# Fitting a minibinder to a DUF4426 protein

Let's begin with an isoleucine. It sits in a loop of our target, a DUF4426 domain-containing protein from Pseudoalteromonas, and both contacting helices of our 68-residue minibinder gather around it. Every structure and binding outcome you will meet here is computed, and none is measured.

Here is the target: MIKILLPLVILSGLAQAKADKPFTIDNTQIYTDTTLFYSDKNIRPQSSDFKVKSAITMSNEDGERAVLLSVENLSSGRRILEPHHLMVTYADGTAKVLTSLPDKLSFKGGEIINVTVNLDSSLYPVISLVTSNNLQ

And here is the starting binder: SEEEERLRRELRAEHVKNVRRLIAYGKSDKDIRSIIMEIVPFQYGVDPKVETIAKEVLREVIAELRAQ

In silico complex, binder last:
Amino acid sequence: MIKILLPLVILSGLAQAKADKPFTIDNTQIYTDTTLFYSDKNIRPQSSDFKVKSAITMSNEDGERAVLLSVENLSSGRRILEPHHLMVTYADGTAKVLTSLPDKLSFKGGEIINVTVNLDSSLYPVISLVTSNNLQ
Amino acid sequence: SEEEERLRRELRAEHVKNVRRLIAYGKSDKDIRSIIMEIVPFQYGVDPKVETIAKEVLREVIAELRAQ
């Protein structure tokens, strides 16, 4: 007879395409080849053979921030990029070394690799992202 | 499919916005493609279908904006 199992088809699940807020490239580029934008000289990136070649900052409607980096291994040997090799400075003068990277990032000598890094939320835009080799 | 068409529309809107900024920054088409294709998996996750669609839409957007 009739067995219309119209179970709850969860239509709202379908219409709920993930509403992640897209990241948009910020209107202002930051500088990486420079002398200094940080106010607290006690915070420094760990010494390494890496150098930031370029950085493109992004943000979304929720105030989350990310940076697409192009990083070079200046040495002739293999090196592993670690979070403490990178320091971010925000417009309020706050500087922090990073605490995580998306993946293990092994660079052959001279290799340039692009990596996108989540930054913690901040009310202030990023103004620099550097290694020890970008300072000075 | 309808879901695929929605994805294409979303990607197109995002690509137009970001490609315009990269053109204003003076990036070459090669660099624009490299940059955008790094952002795609960051935003959507690693998904070959999304990557393929994003590349197709990106080619169209670059051609359109460069012709302007």

That isoleucine is the target's Ile25. The binder's first helix follows the target loop from Pro22 to Gln29, while its second touches both that loop and the strands carrying Met58, Leu68 and Thr116. We compare each candidate with the best design so far, which we call the template. Mutations are always in the binder.

## 1. Y25N

The binder's Tyr25, in the first helix, hydrogen-bonds to the backbone of target Asp26, Asn27 and Thr28, and rests against Asn27 and Gln29. We make it asparagine.

Our model suggests that Y25N hinders recognition of the target. It cannot place this candidate reliably, so the new contacts are unknown. Asparagine can form hydrogen bonds, but is probably too short to reach the same partners.

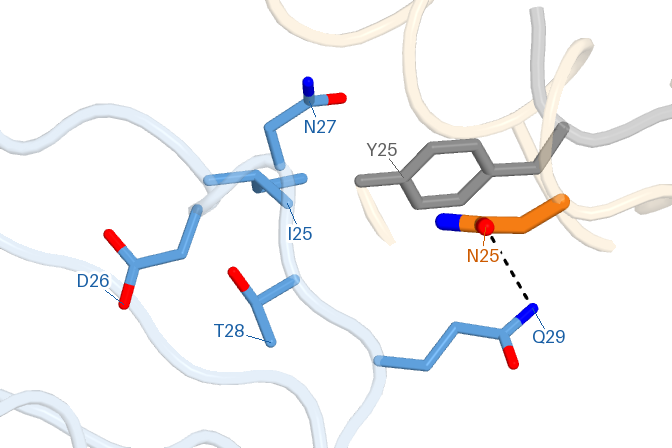
Y25N beside target Ile25 to Gln29, with the old side chain in gray, the new one in orange and target residues in blue. These views use one predicted model apiece and draw its polar contacts as dashes; the text counts only contacts that most of the models share.

## 2. Q43W

In the second helix, Gln43 touches target Pro22 and hydrogen-bonds to the backbone of Phe23. We try tryptophan.

Following Q43W, this binder is predicted to hold the target less tightly. Tryptophan still meets Pro22, but the hydrogen bond is gone, and a large ring apparently cannot make up for it.

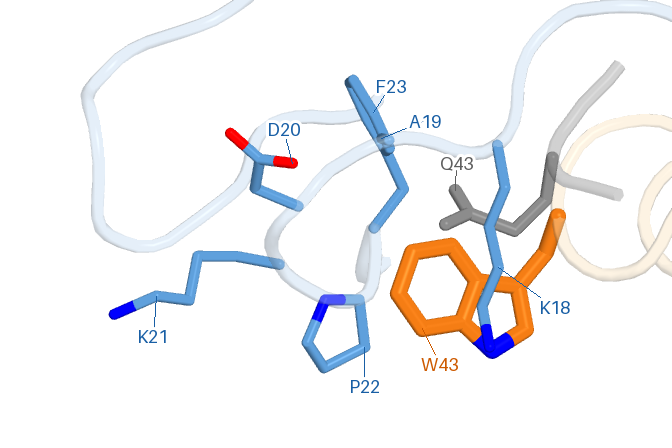
Q43W with target Lys18 to Phe23.

## 3. I35T

Ile35, also in the second helix, lies against Ile56 on a target strand. It becomes threonine.

Carrying I35T, the binder is probably much weaker than the template, and no dependable pose emerges. Threonine is smaller and more polar, so it may weaken a hydrophobic contact that this particular template relies on.

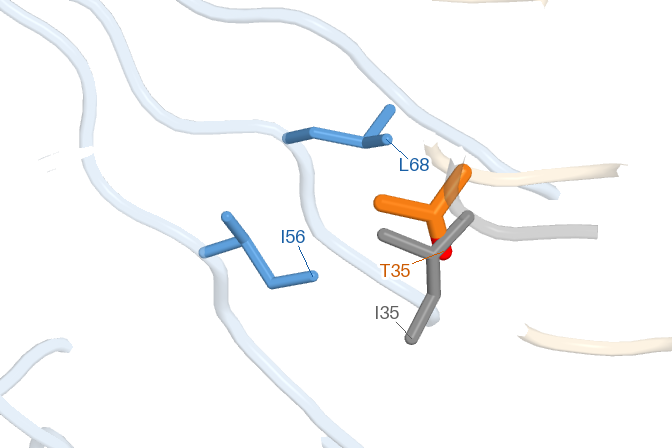
I35T with target Ile56 and Leu68.

## 4. F42D

The binder's Phe42 nestles among target Phe23, Met58, Ala66, Thr116 and Asn118. We substitute aspartate.

Our model suggests that F42D severely hinders recognition, leaving the binder's position uncertain. We would be removing a ring from a largely nonpolar pocket and asking a charge to give up its water there, and both are likely to be costly.

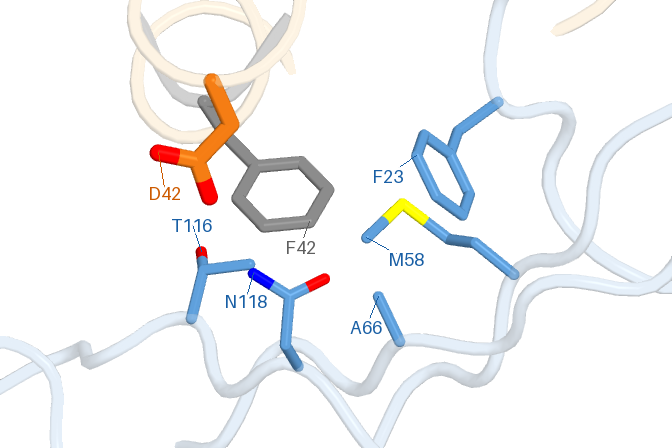
F42D, with the designs superimposed, among target Phe23, Met58, Ala66, Thr116 and Asn118.

## 5. Q43R

Now Gln43, with its contact to target Pro22 and its bond to the Phe23 backbone, becomes arginine.

Following Q43R, we expect far looser binding, and the model finds no convincing arrangement. Arginine has hydrogen-bond donors to spare, but its length and charge may fit poorly so close to the target's backbone.

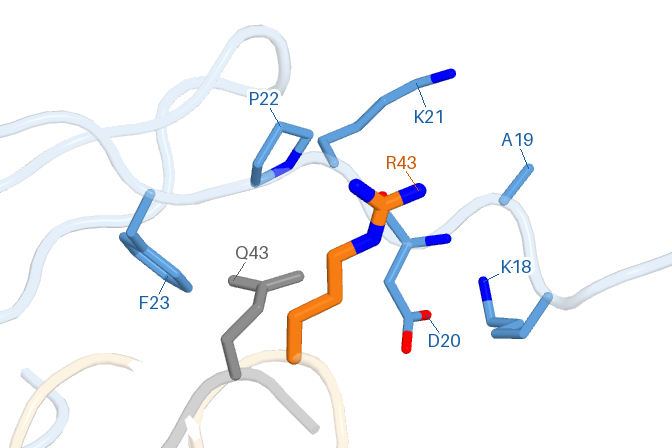
Q43R, with the designs superimposed, beside target Lys18 to Phe23.

## 6. Y25M

We return to the binder's Tyr25, which bonds to the target backbone from Asp26 to Thr28, and try methionine.

With Y25M, the binder is predicted to be much weaker than the template, with no trustworthy pose. Methionine offers length but neither a ring nor a hydroxyl. Taken with the asparagine result, this suggests that the loop needs reach and hydrogen bonding together.

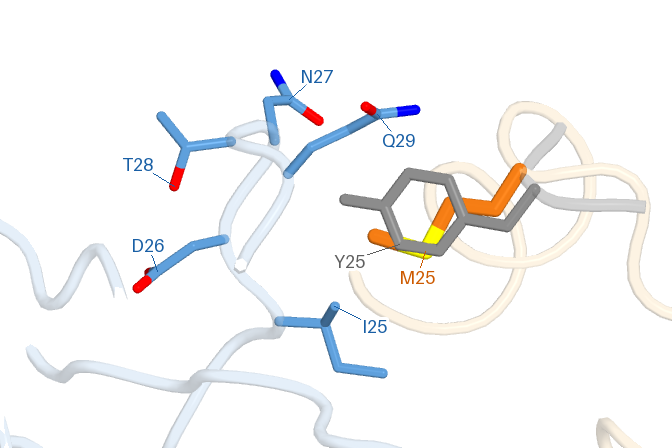
Y25M with target Ile25 to Gln29.

## 7. I39V

Ile39, in the second helix, touches both the target's Ile25 and its Met58. Valine shortens it by one carbon.

Our model suggests that I39V greatly hinders recognition, and it cannot settle on a placement. Valine may fall short of bridging loop and strand, although we have no contacts to explain so large an effect.

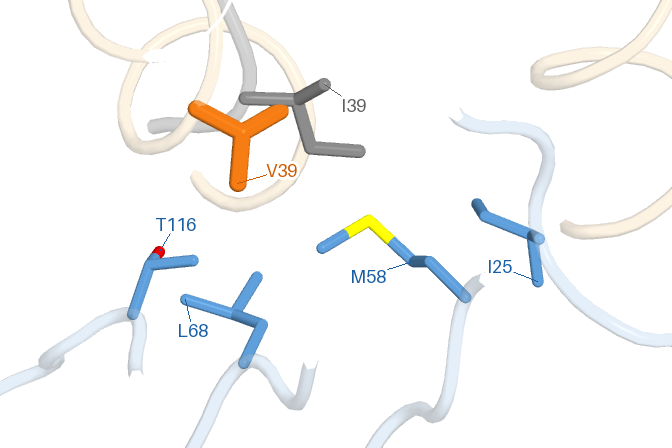
I39V, with the designs superimposed, near target Ile25, Met58, Leu68 and Thr116.

## 8. E14Q

The binder's Glu14, in the first helix, leans on target Pro22. Glutamine keeps its shape and removes its charge.

Following E14Q, this binder is predicted to hold the target more tightly, and it becomes our template. Gln14 still meets Pro22. Elsewhere, binder Tyr25 gains contact with target Ile25, and binder Gln43 gains a hydrogen bond to the backbone of target Lys21. Perhaps a neutral amide sits more comfortably against the proline and lets the loop settle.

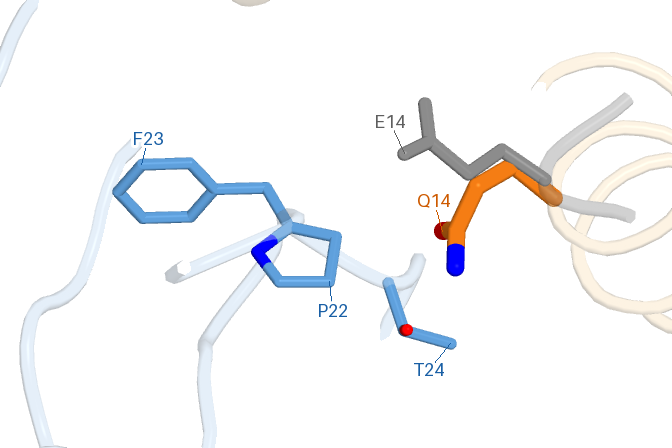
E14Q with target Pro22, Phe23 and Thr24.

## 9. I35T and Q43N

Here we make two mutations together. Binder Ile35 now touches target Ile56 and Leu68, while binder Gln43 touches target Pro22 and bonds to the backbone of Lys21 and Phe23.

Carrying I35T and Q43N, the binder is probably stronger than the template, and we keep both. Thr35 retains only Leu68. Asn43 gives up the Lys21 bond, keeps the Phe23 bond, and lies against Pro22 and Phe23. Binder Asn18 also picks up target Thr24, and binder Tyr44 picks up target Lys18 and Ala19.

The shorter amide may draw the loop closer. But remember that I35T alone did badly on the earlier template, and Q43N is untested alone, so we cannot divide the credit.

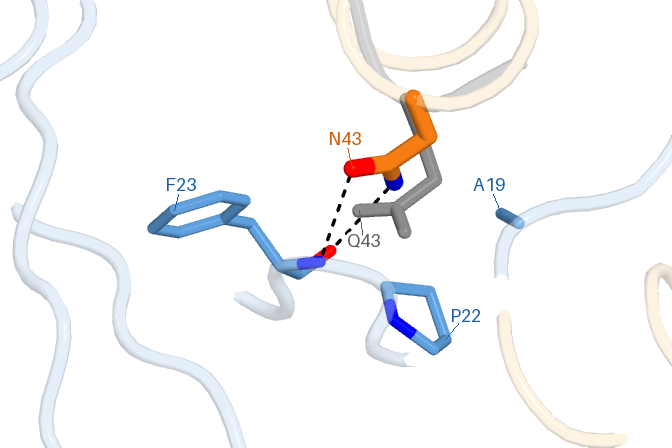
Q43N, with the designs superimposed, beside target Ala19, Pro22 and Phe23.

## 10. Y44E

The binder's Tyr44, in the second helix, covers target Ala17, Lys18 and Ala19. We replace it with glutamate.

Our model suggests that Y44E badly hinders recognition, and the pose becomes unreliable. You might imagine glutamate pairing with the lysine, but this stretch seems to prefer a broad ring against its alanines and the lysine's carbon chain.

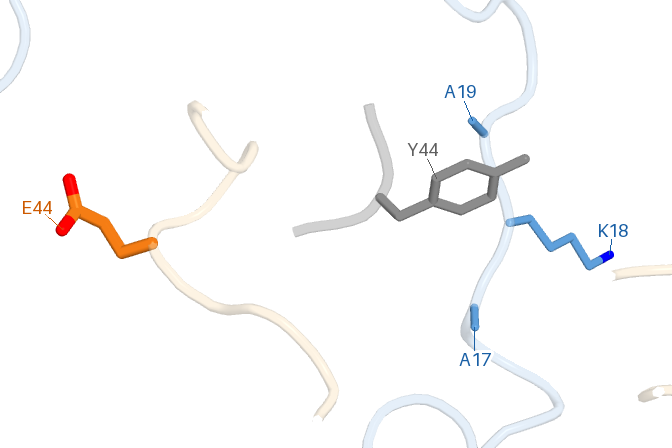
Y44E, with the designs superimposed, beside target Ala17, Lys18 and Ala19.

## 11. R21K

Binder Arg21, in the first helix, bonds to the backbone of target Ile25 and touches Ile25 and Asn27. It becomes lysine.

Following R21K, the binder is expected to hold about as tightly as the template, which stays unchanged. Lysine loses Asn27 but preserves both interactions with Ile25. A long chain ending in a positively charged donor seems sufficient.

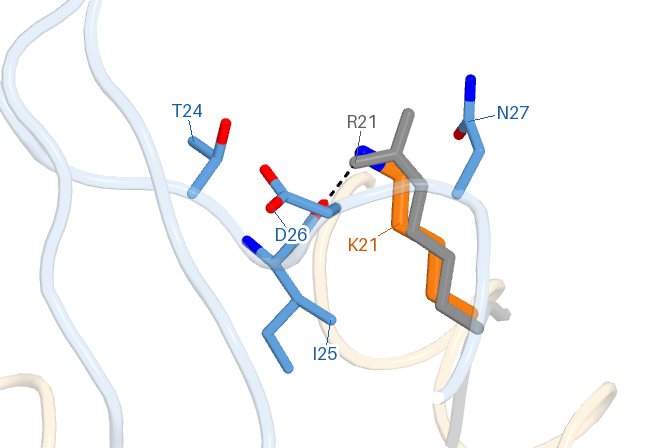
R21K with target Thr24 to Asn27.

## 12. L7I

Leu7, early in the binder's first helix, only grazes target Ala17. We swap it for isoleucine.

Carrying L7I, the binder is probably no different in strength, so we keep leucine. Ile7 makes no lasting contact, which suits a peripheral position. Binder Tyr25 also loses its bond to the backbone of target Thr28, apparently at little cost.

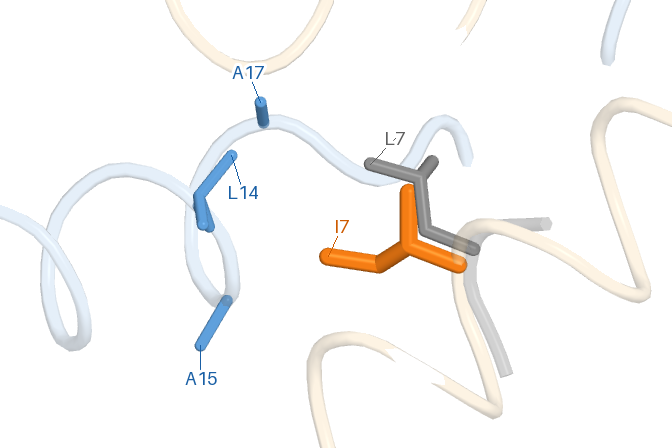
L7I with target Leu14, Ala15 and Ala17.

## 13. N43Y

Binder Asn43 sits against target Pro22 and Phe23 and bonds to the Phe23 backbone. We try tyrosine.

Our model suggests that N43Y strongly hinders recognition, and it offers no credible pose. The hydroxyl, at the far end of a rigid ring, probably cannot take the place of the short amide.

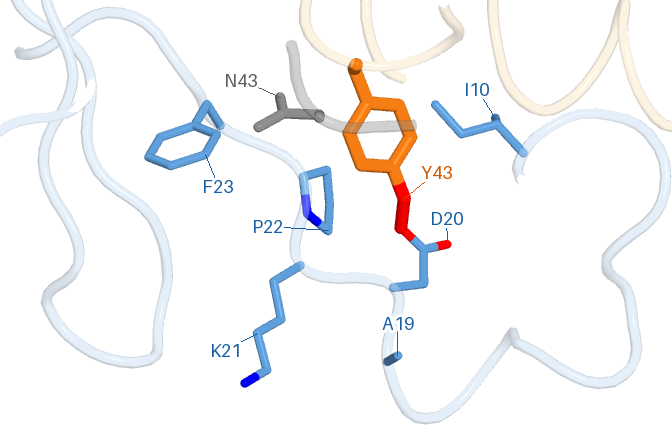
N43Y with target Ile10 and Ala19 to Phe23.

## 14. E38R

Glu38, in the binder's second helix, touches only target Leu68 in this template. Arginine reverses its charge and extends its reach.

Following E38R, we predict tighter binding, and this candidate becomes the template. Arg38 lies against target Leu68 and Asn114 and hydrogen-bonds to the backbone of Leu69 and Val115. The likely advantage is that arginine can donate to backbone carbonyls, which a glutamate carboxylate cannot do.

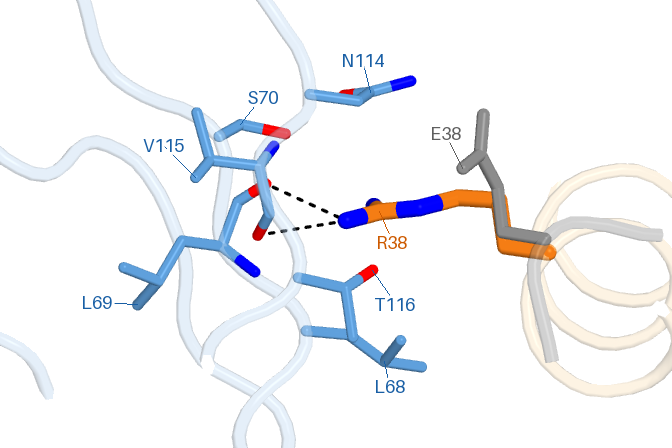
E38R with target Leu68 to Ser70 and Asn114 to Thr116.

## 15. Y25A

Binder Tyr25 now touches target Ile25 and Gln29 and bonds to the Asp26 backbone. We cut it down to alanine.

Carrying Y25A, the binder is probably far weaker than the template. It adopts a different pose, with Ala25 against target Leu123. That suggests the tyrosine helps fix where the binder sits.

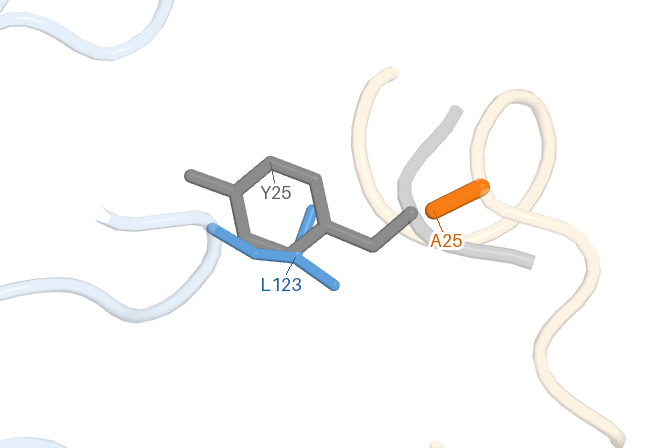
Y25A, with the designs superimposed, beside target Leu123.

## 16. N43V

Next, Asn43, the partner of target Pro22 and the Phe23 backbone, becomes valine, which is similar in size.

Our model suggests that N43V sharply hinders recognition. Valine only brushes those two residues, and the hydrogen bond disappears. Binder Tyr25 also gains a bond to the backbone of target Asn27 but loses contact with Ile25. Small size alone seems insufficient without the amide.

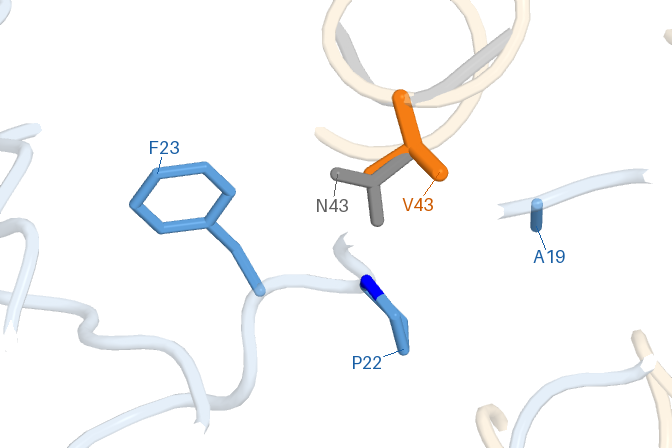
N43V, with the designs superimposed, beside target Ala19, Pro22 and Phe23.

## 17. L7F and I39A

Binder Leu7 skims target Ala17, while binder Ile39 now touches target Ile25, Met58 and Leu68. They become phenylalanine and alanine.

Following L7F and I39A, the binder is expected to hold less tightly. Phe7 finds no stable partner, and Ala39 loses Ile25 and scarcely reaches the other two. Binder Gln14 gains a hydrogen bond to target Thr24, while binder Asn18 loses contact with it. Lost hydrophobic packing at position 39 is a plausible cause, as with valine, but this pair cannot isolate it.

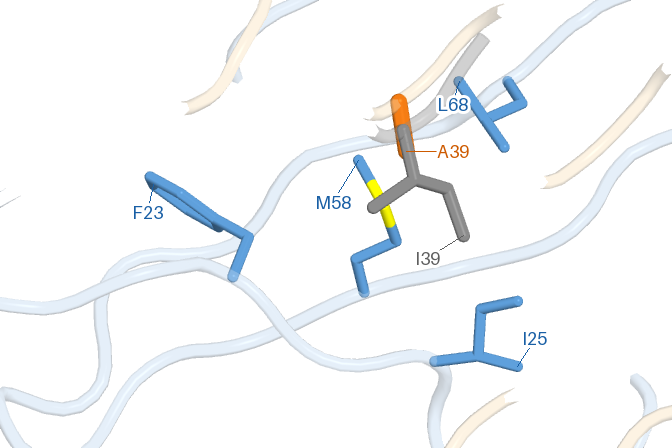
I39A with target Phe23, Ile25, Met58 and Leu68.

## 18. R38Y

Binder Arg38 rests on target Leu68 and Asn114 and bonds to the backbone of Leu69 and Val115. We substitute tyrosine.

Carrying R38Y, the binder is probably much weaker than the template. Tyrosine still covers Leu68 and Asn114, but both hydrogen bonds vanish, and binder Ile39 loses target Leu68. This supports the idea that arginine's value lies in its donors.

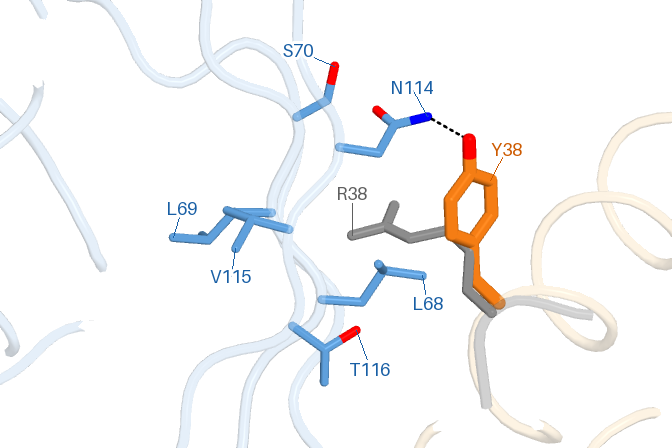
R38Y with target Leu68 to Ser70 and Asn114 to Thr116.

## 19. N43I

Binder Asn43, lying against target Pro22 and bonded to the Phe23 backbone, becomes isoleucine.

Our model suggests that N43I greatly hinders recognition, and the placement is in doubt. Like valine, isoleucine branches close to the helix and has no polar group, so it presumably leaves the target's backbone without a partner.

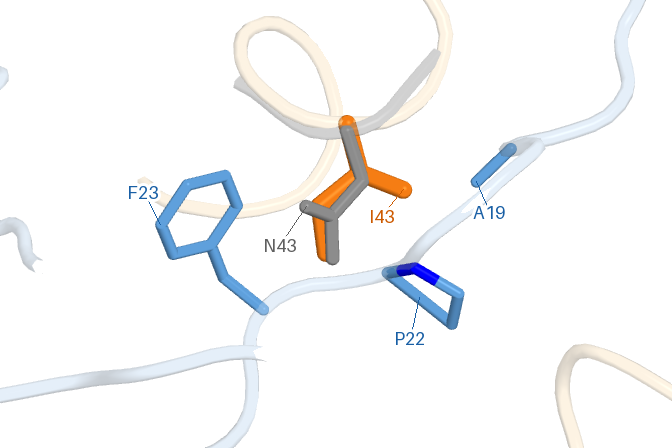
N43I, with the designs superimposed, beside target Ala19, Pro22 and Phe23.

## What this target wants

Our best design is candidate 14, carrying E14Q, I35T, E38R and Q43N. It is predicted to bind far better than the starting binder, with a confidently modelled interface.

Here is its sequence: SEEEERLRRELRAQHVKNVRRLIAYGKSDKDIRSTIMRIVPFNYGVDPKVETIAKEVLREVIAELRAQ

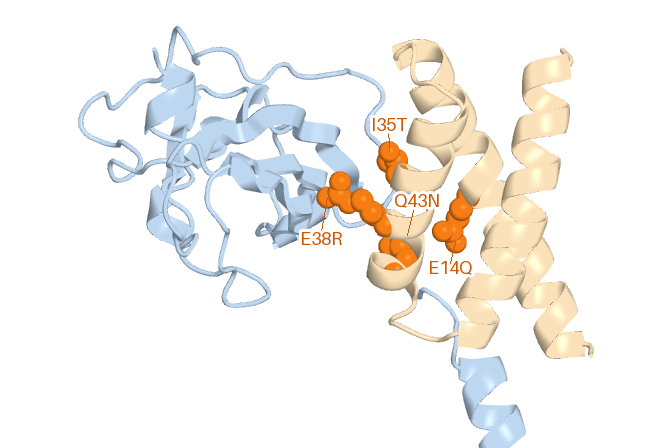
The final complex, with the target in pale blue, the binder in pale orange and the side chains that differ from the start as orange spheres.

The predictions favor a hydrophobic center, with the binder's Phe42 in the pocket around target Phe23 and Met58, and a full-sized isoleucine at binder position 39 bridging target Ile25, Met58 and Leu68. Binder Asn18 and Leu22 also meet target Ile25, though we never vary them.

Around that center, they favor side chains that reach the target's backbone. On the binder, that means tyrosine at 25 for target Asp26, arginine or lysine at 21 for Ile25, arginine at 38 for Leu69 and Val115, and an amide at 43 for Phe23. They also favor neutral glutamine at binder position 14 and a ring over the target's Ala17 to Ala19, supplied by Tyr44. Binder position 7 seems to contribute little, and threonine at 35 succeeds only in company with Gln14 and Asn43.

Finally, the predictions advise against acids at binder positions 42 and 44, a smaller side chain at 39, and bulky or purely hydrophobic residues at 43. Above all, at 25, 38 and 43, they warn against giving up a hydrogen bond to the target's backbone for surface contact alone.